Substitutions in a minibinder against Wallemia mellicola thioredoxin

Target, thioredoxin from Wallemia mellicola: MTEIVHVKDLEQFKTLVGSSKPTIVKAEAEWCGPCKMIAPIVKKLADATPQVQFISFDVDEASDIAEALSIRSMPTFFLYKSGEKIDQFSGATPPQVQAFVKKAAELVQ

Starting minibinder: SLRELIEDALYAMMLAMEKAEDAEELNAFFRLWQEFFRAYEAGESDERILSILEEMRRRAGSPEARRYAEEAIEKFREYVELKRALNQ

In silico complex, binder last:
Amino acid sequence: MTEIVHVKDLEQFKTLVGSSKPTIVKAEAEWCGPCKMIAPIVKKLADATPQVQFISFDVDEASDIAEALSIRSMPTFFLYKSGEKIDQFSGATPPQVQAFVKKAAELVQ
Amino acid sequence: SLRELIEDALYAMMLAMEKAEDAEELNAFFRLWQEFFRAYEAGESDERILSILEEMRRRAGSPEARRYAEEAIEKFREYVELKRALNQ
């Protein structure tokens, strides 16, 4: 079962996304209904995709991360590898999230 | 667990969306997926929640989409059975 790491610290964030392992980042908030709705899907995808690292942060808890990433809507997903942002999208439609995770899995090497 | 069965149902509904034949069917499936989640979170009756899943099955235009809708129904029925067993 793959754990989704909840990050509050910008230094920890930078360390985790610096991994050679592809990393999916979810920006979320407690007041965000779509964030809660998609969370079970993200959990199932993470469990099915152990070769990809999954992390999340709450924009109110980690405002420095939110500012650094210029978060304008939620949820927003980012794909990182070796410290570089490869892609991002904002939305909570399950097929879009599935496709984004598949893209991350295709980067594994 | 009870929560895992609901998550499995939500996941099966997502797989049905992937197999939707056109945009109209996909949009209908997405609305039913949202409705299922909201009904479950609000504590609505098992019959109401099951009716949402039955509508997805009824609307499915392909054998693959219908099979995933049926998997969602199966997971929810397992949820109902487990919930009943835990109350005994």

All structures and outcomes described here are predictions from models, and none has been checked by experiment.

1. E7F weakens predicted binding relative to the starting design, which remains the current lead. Glu7, in the binder's first helix, lies against target Lys43 and Lys44 and forms a salt bridge with Lys43. Phenylalanine cannot pair with these positive charges, a possible cause of the loss, although the variant cannot be placed reliably on the target.

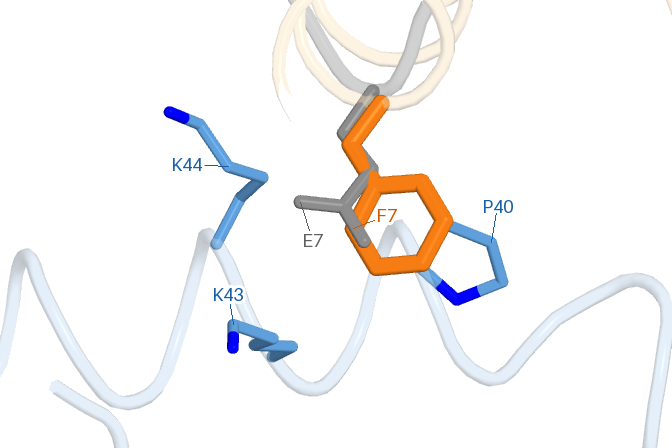
E7F beside target Pro40, Lys43 and Lys44, with the old side chain in gray, the new one in orange and target residues in blue. Each close-up shows one of several predicted models, with close polar atoms joined by dashes; the text counts only contacts that most of the models share.

2. With E4Q+F37W, predicted binding is weaker. In the current lead, Glu4 only grazes target Met1, while Phe37, in the second helix, rests on target Lys36 and Met37. Tryptophan may be too bulky there, but the variant's binding mode is uncertain and the two substitutions cannot be separated.

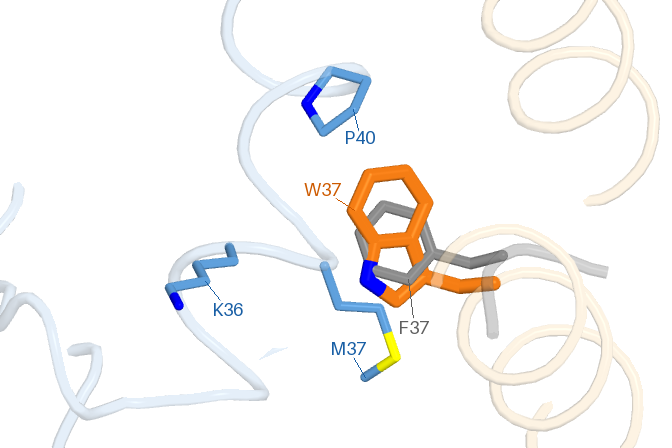
F37W with target Lys36, Met37 and Pro40.

3. E18L makes predicted binding much stronger and gives a new lead. Glu18, in the binder's first helix, has only marginal contact with target Gln98, whereas leucine settles against both Pro95 and Gln98. A nonpolar side chain probably suits the proline ring better than a carboxylate, which is costly to withdraw from water.

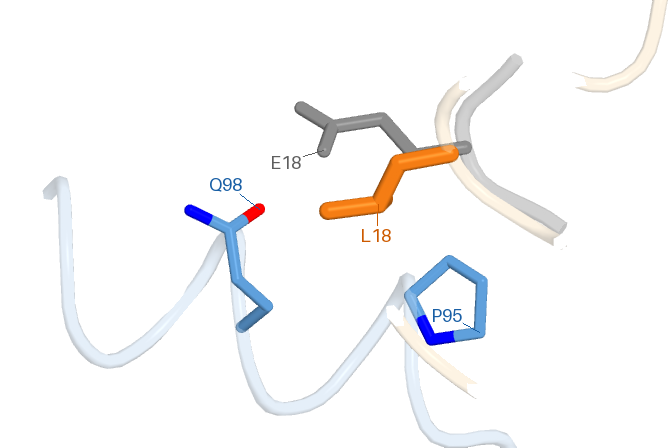
E18L with target Pro95 and Gln98.

4. L10Y leaves predicted binding much weaker than that of the current lead. Leu10, in the binder's first helix, touches target Pro40; tyrosine also reaches Met37 and Ile41 and hydrogen-bonds to the Met37 backbone. These added contacts do not explain the loss.

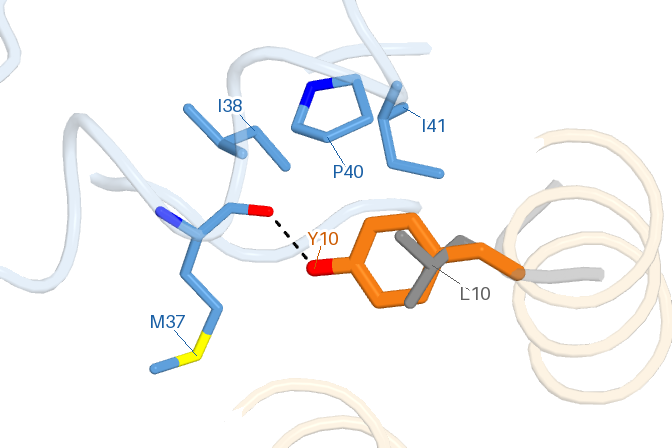
L10Y among target Met37, Ile38, Pro40 and Ile41.

5. Predicted binding is much weaker with E4L. Binder Glu4, early in the first helix, has no persistent contact with the target, and the variant yields no dependable model of the complex, so the contacts offer no explanation.

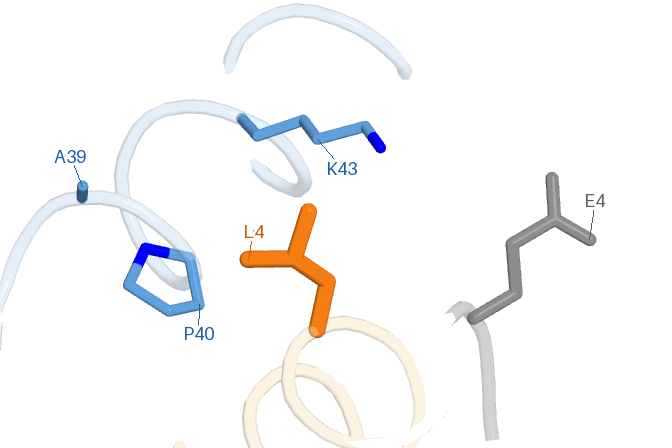
E4L, overlaid on the earlier design's pose, with target Ala39, Pro40 and Lys43.

6. F30D greatly weakens predicted binding. Phe30, in the binder's second helix, covers target Thr93 and Pro94, where a loop leads into a helix. Aspartate scarcely reaches Pro94. The likely cost is the exchange of a broad nonpolar surface for a short, charged group.

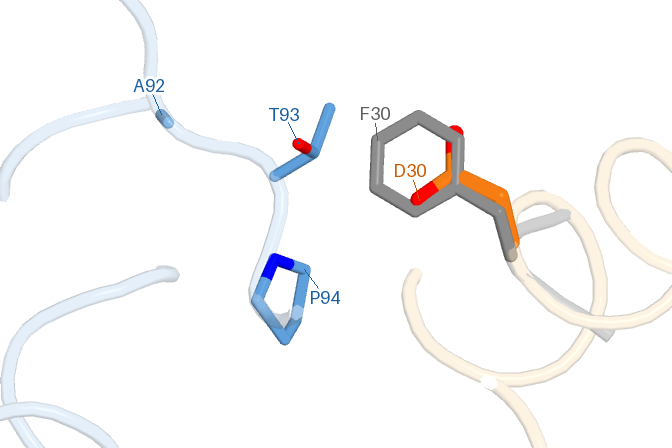
F30D with target Ala92, Thr93 and Pro94.

7. For L18Q, predicted binding is much weaker, and the binder keeps Leu18. Glutamine forms a hydrogen bond with target Gln98 but gives up leucine's packing against Pro95 and Gln98. Together with round 3, this suggests that nonpolar contact is worth more here than a polar partner.

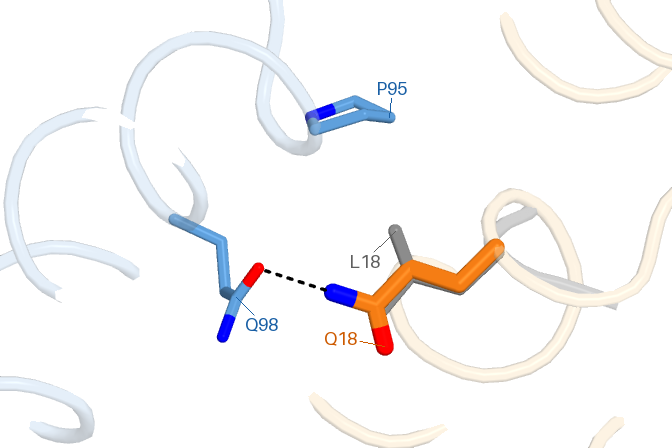
L18Q with target Pro95 and Gln98.

8. L10V results in much weaker predicted binding. The binder side chain loses its contact with target Pro40 and meets Ile41 instead. Valine may be too short to cover the proline, and its branching next to the backbone is generally less favorable in a helix.

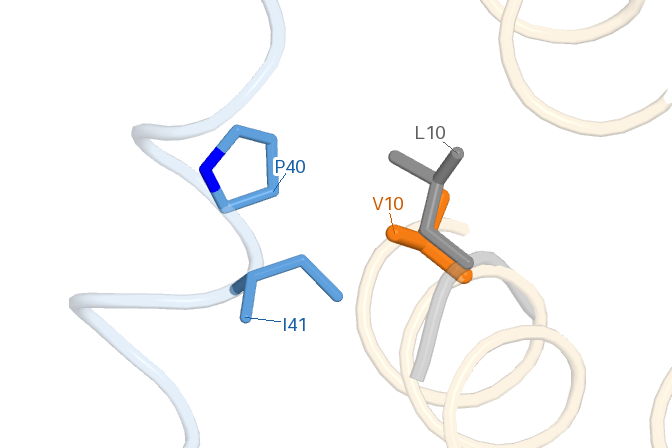
L10V with target Pro40 and Ile41.

9. M14F sharply weakens predicted binding. Met14, in the binder's first helix, spans target Ile41, Pro94 and Gln98. A flexible methionine may fit between these two target helices better than a rigid ring, though the variant's placement is too uncertain to show this.

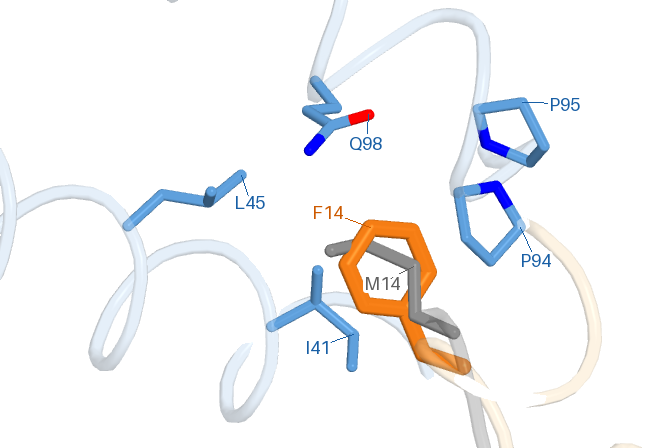
M14F among target Ile41, Leu45, Pro94, Pro95 and Gln98.

10. E4L+W33Y strengthens predicted binding, and both substitutions join E18L in the current lead. Trp33, in the binder's second helix, contacts target Met37, Ile38, Ile41 and Pro94. Tyrosine loses Ile38 but keeps the others and hydrogen-bonds to the Met37 backbone. Binder Phe30 now also reaches Met37, while binder Leu4 just brushes target Lys43. The variant differs from that of round 5 only by W33Y, which points to tyrosine as the source of the gain, perhaps through its hydrogen bond and smaller ring.

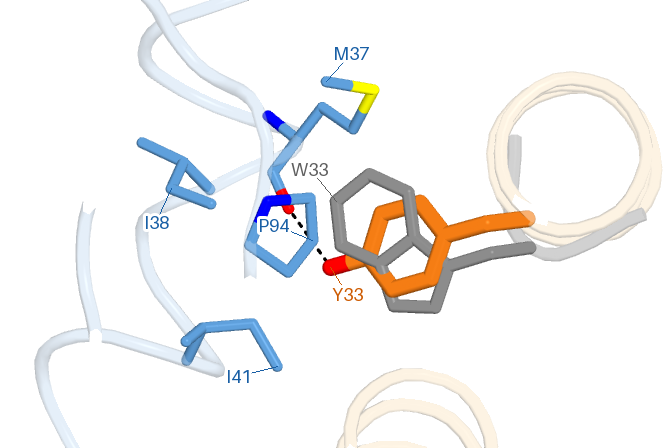
W33Y among target Met37, Ile38, Ile41 and Pro94.

11. With L10F, predicted binding is stronger, and the substitution is carried forward. Like leucine, phenylalanine lies on target Pro40. Binder Glu7 meanwhile loses its packing and salt bridge with target Lys43 and gains contact with Lys44. An aromatic face may cover the proline better. Tyrosine's poor result in round 4 could then reflect its hydroxyl group or its different surroundings, which included binder Trp33.

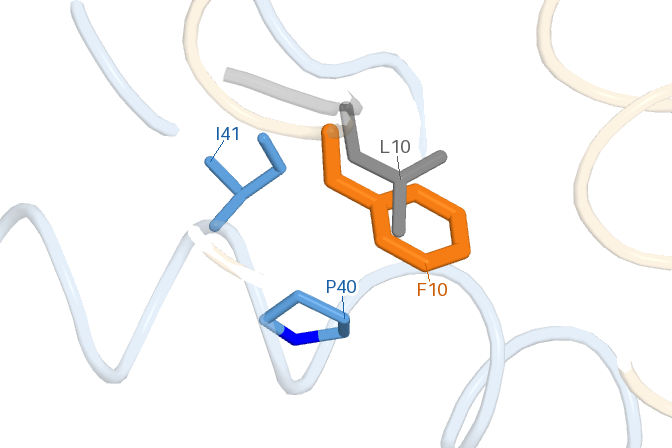
L10F with target Pro40 and Ile41.

12. L18E+F30Y gives much weaker predicted binding. Binder Glu18 makes only glancing contact with target Pro95 and Gln98, where leucine sits closely, while binder Tyr30 keeps phenylalanine's contacts with target Met37, Thr93 and Pro94. Reversing the substitution from round 3 is the likelier cause, but the effect of F30Y alone is unknown.

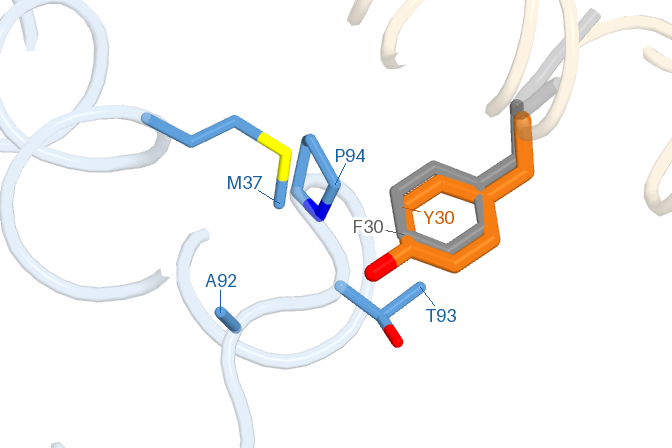
F30Y with target Met37, Ala92, Thr93 and Pro94.

13. M14F, now made in a lead carrying Leu4, Phe10 and Tyr33, leaves predicted binding much weaker. The ring retains methionine's contacts with target Ile41, Pro94 and Gln98 and adds Pro95. However, binder Glu7 loses target Lys44, and binder Tyr11 loses target Leu45, suggesting that the extra bulk displaces the first helix.

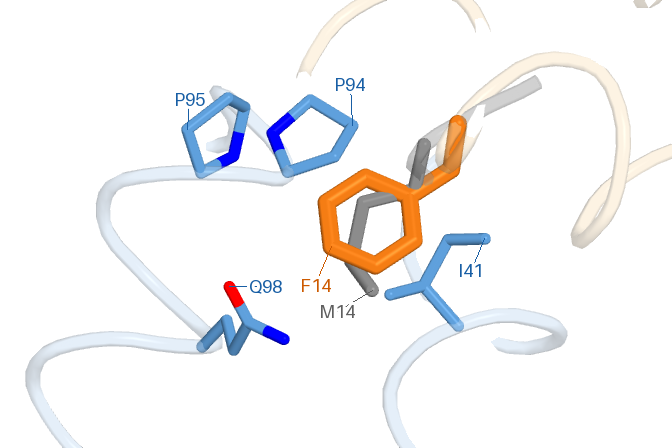
M14F among target Ile41, Pro94, Pro95 and Gln98.

14. Predicted binding becomes much weaker with F37Y. Binder Phe37 lies against target Lys36 and Met37, and tyrosine adds only a hydroxyl group. The site may tolerate little extra size or polarity, in keeping with round 2, but there is no trustworthy structure of the variant to confirm this.

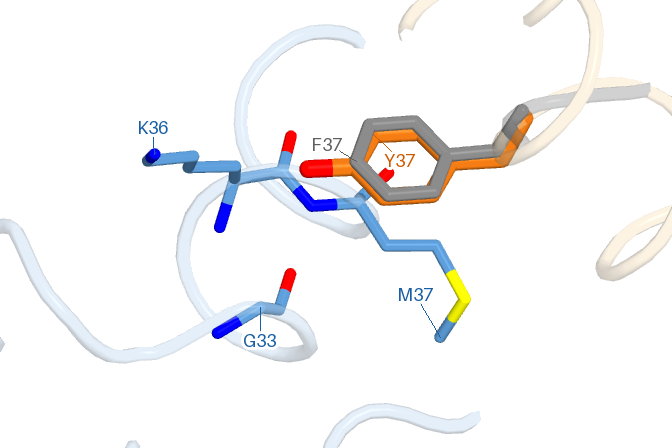
F37Y, overlaid on the earlier design's pose, with target Gly33, Lys36 and Met37.

15. E7T+M14A weakens predicted binding by a wide margin. Binder Glu7 touches target Pro40 and Lys44, and threonine keeps only Lys44. Binder Ala14 retains target Pro94 but cannot reach Ile41 or Gln98 as methionine does. Both substitutions shorten a side chain and remove packing, so either could contribute.

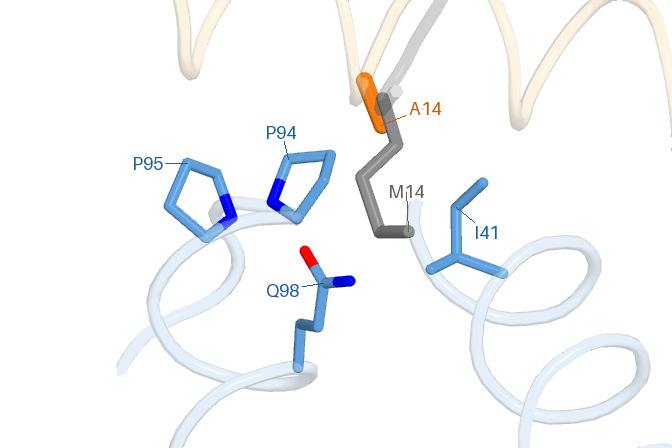
M14A among target Ile41, Pro94, Pro95 and Gln98.

16. For E7Q+M17F, predicted binding is much weaker, and the current lead stands. E7Q removes a negative charge beside target Lys44, while M17F puts a rigid ring in the binder's first helix where methionine meets target Pro94 and Pro95. The variant has no well-defined bound position, and neither substitution can be singled out.

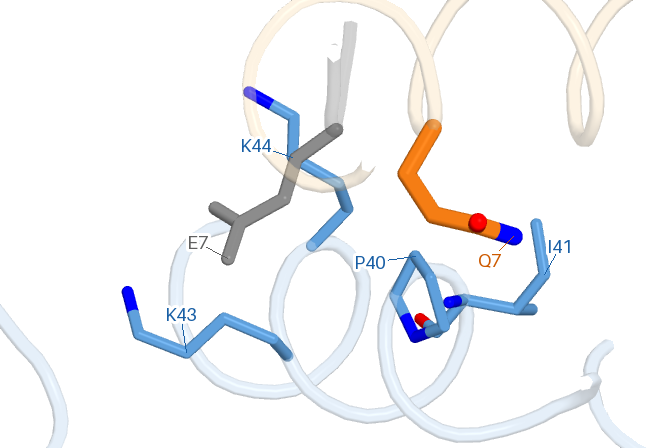
E7Q, overlaid on the earlier design's pose, with target Pro40, Ile41, Lys43 and Lys44.

The best design is the lead from round 11, which carries E4L+L10F+E18L+W33Y. Its interface is modelled with confidence, and its predicted binding is much stronger than that of the starting design.

Final sequence: SLRLLIEDAFYAMMLAMLKAEDAEELNAFFRLYQEFFRAYEAGESDERILSILEEMRRRAGSPEARRYAEEAIEKFREYVELKRALNQ

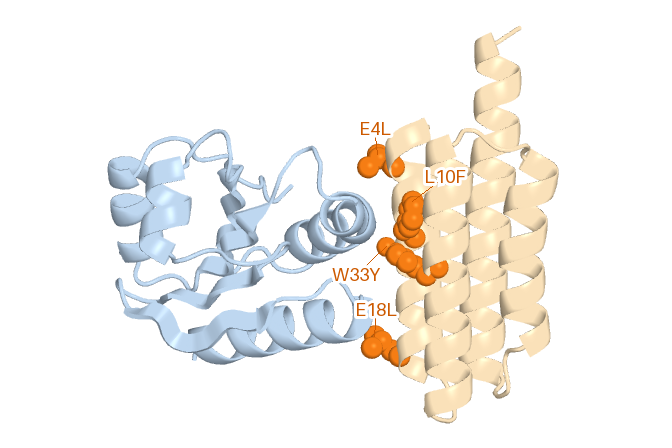
The whole final complex, with the target in pale blue, the binder in pale orange and the side chains changed by E4L+L10F+E18L+W33Y as orange spheres.

The predictions favor a largely nonpolar binder face, built from two helices, that covers target Met37, Pro40, Ile41, Pro94 and Pro95. On the first helix, they favor Phe10 against target Pro40, a flexible Met14 between target Ile41, Pro94 and Gln98, and a nonpolar Leu18 against target Pro95 and Gln98. On the second, they favor aromatic rings: Phe30 over target Thr93 and Pro94, Tyr33 hydrogen-bonded to the target Met37 backbone, and Phe37 against target Lys36 and Met37.

The binder's acidic Glu7 and Asp8 meet target Lys44, Asp8 through a salt bridge. Binder Tyr11, Met17 and Gln34 supply further packing, although their individual importance, like that of Asp8, is untested.

In the binder, the predictions argue against phenylalanine at position 7 or 14, valine or tyrosine at 10, glutamate or glutamine at 18, aspartate at 30, tyrosine at 37, and Leu4 without Tyr33. Extra contacts or a new hydrogen bond do not by themselves ensure stronger predicted binding; the favored substitutions largely preserve or extend the nonpolar packing already in place.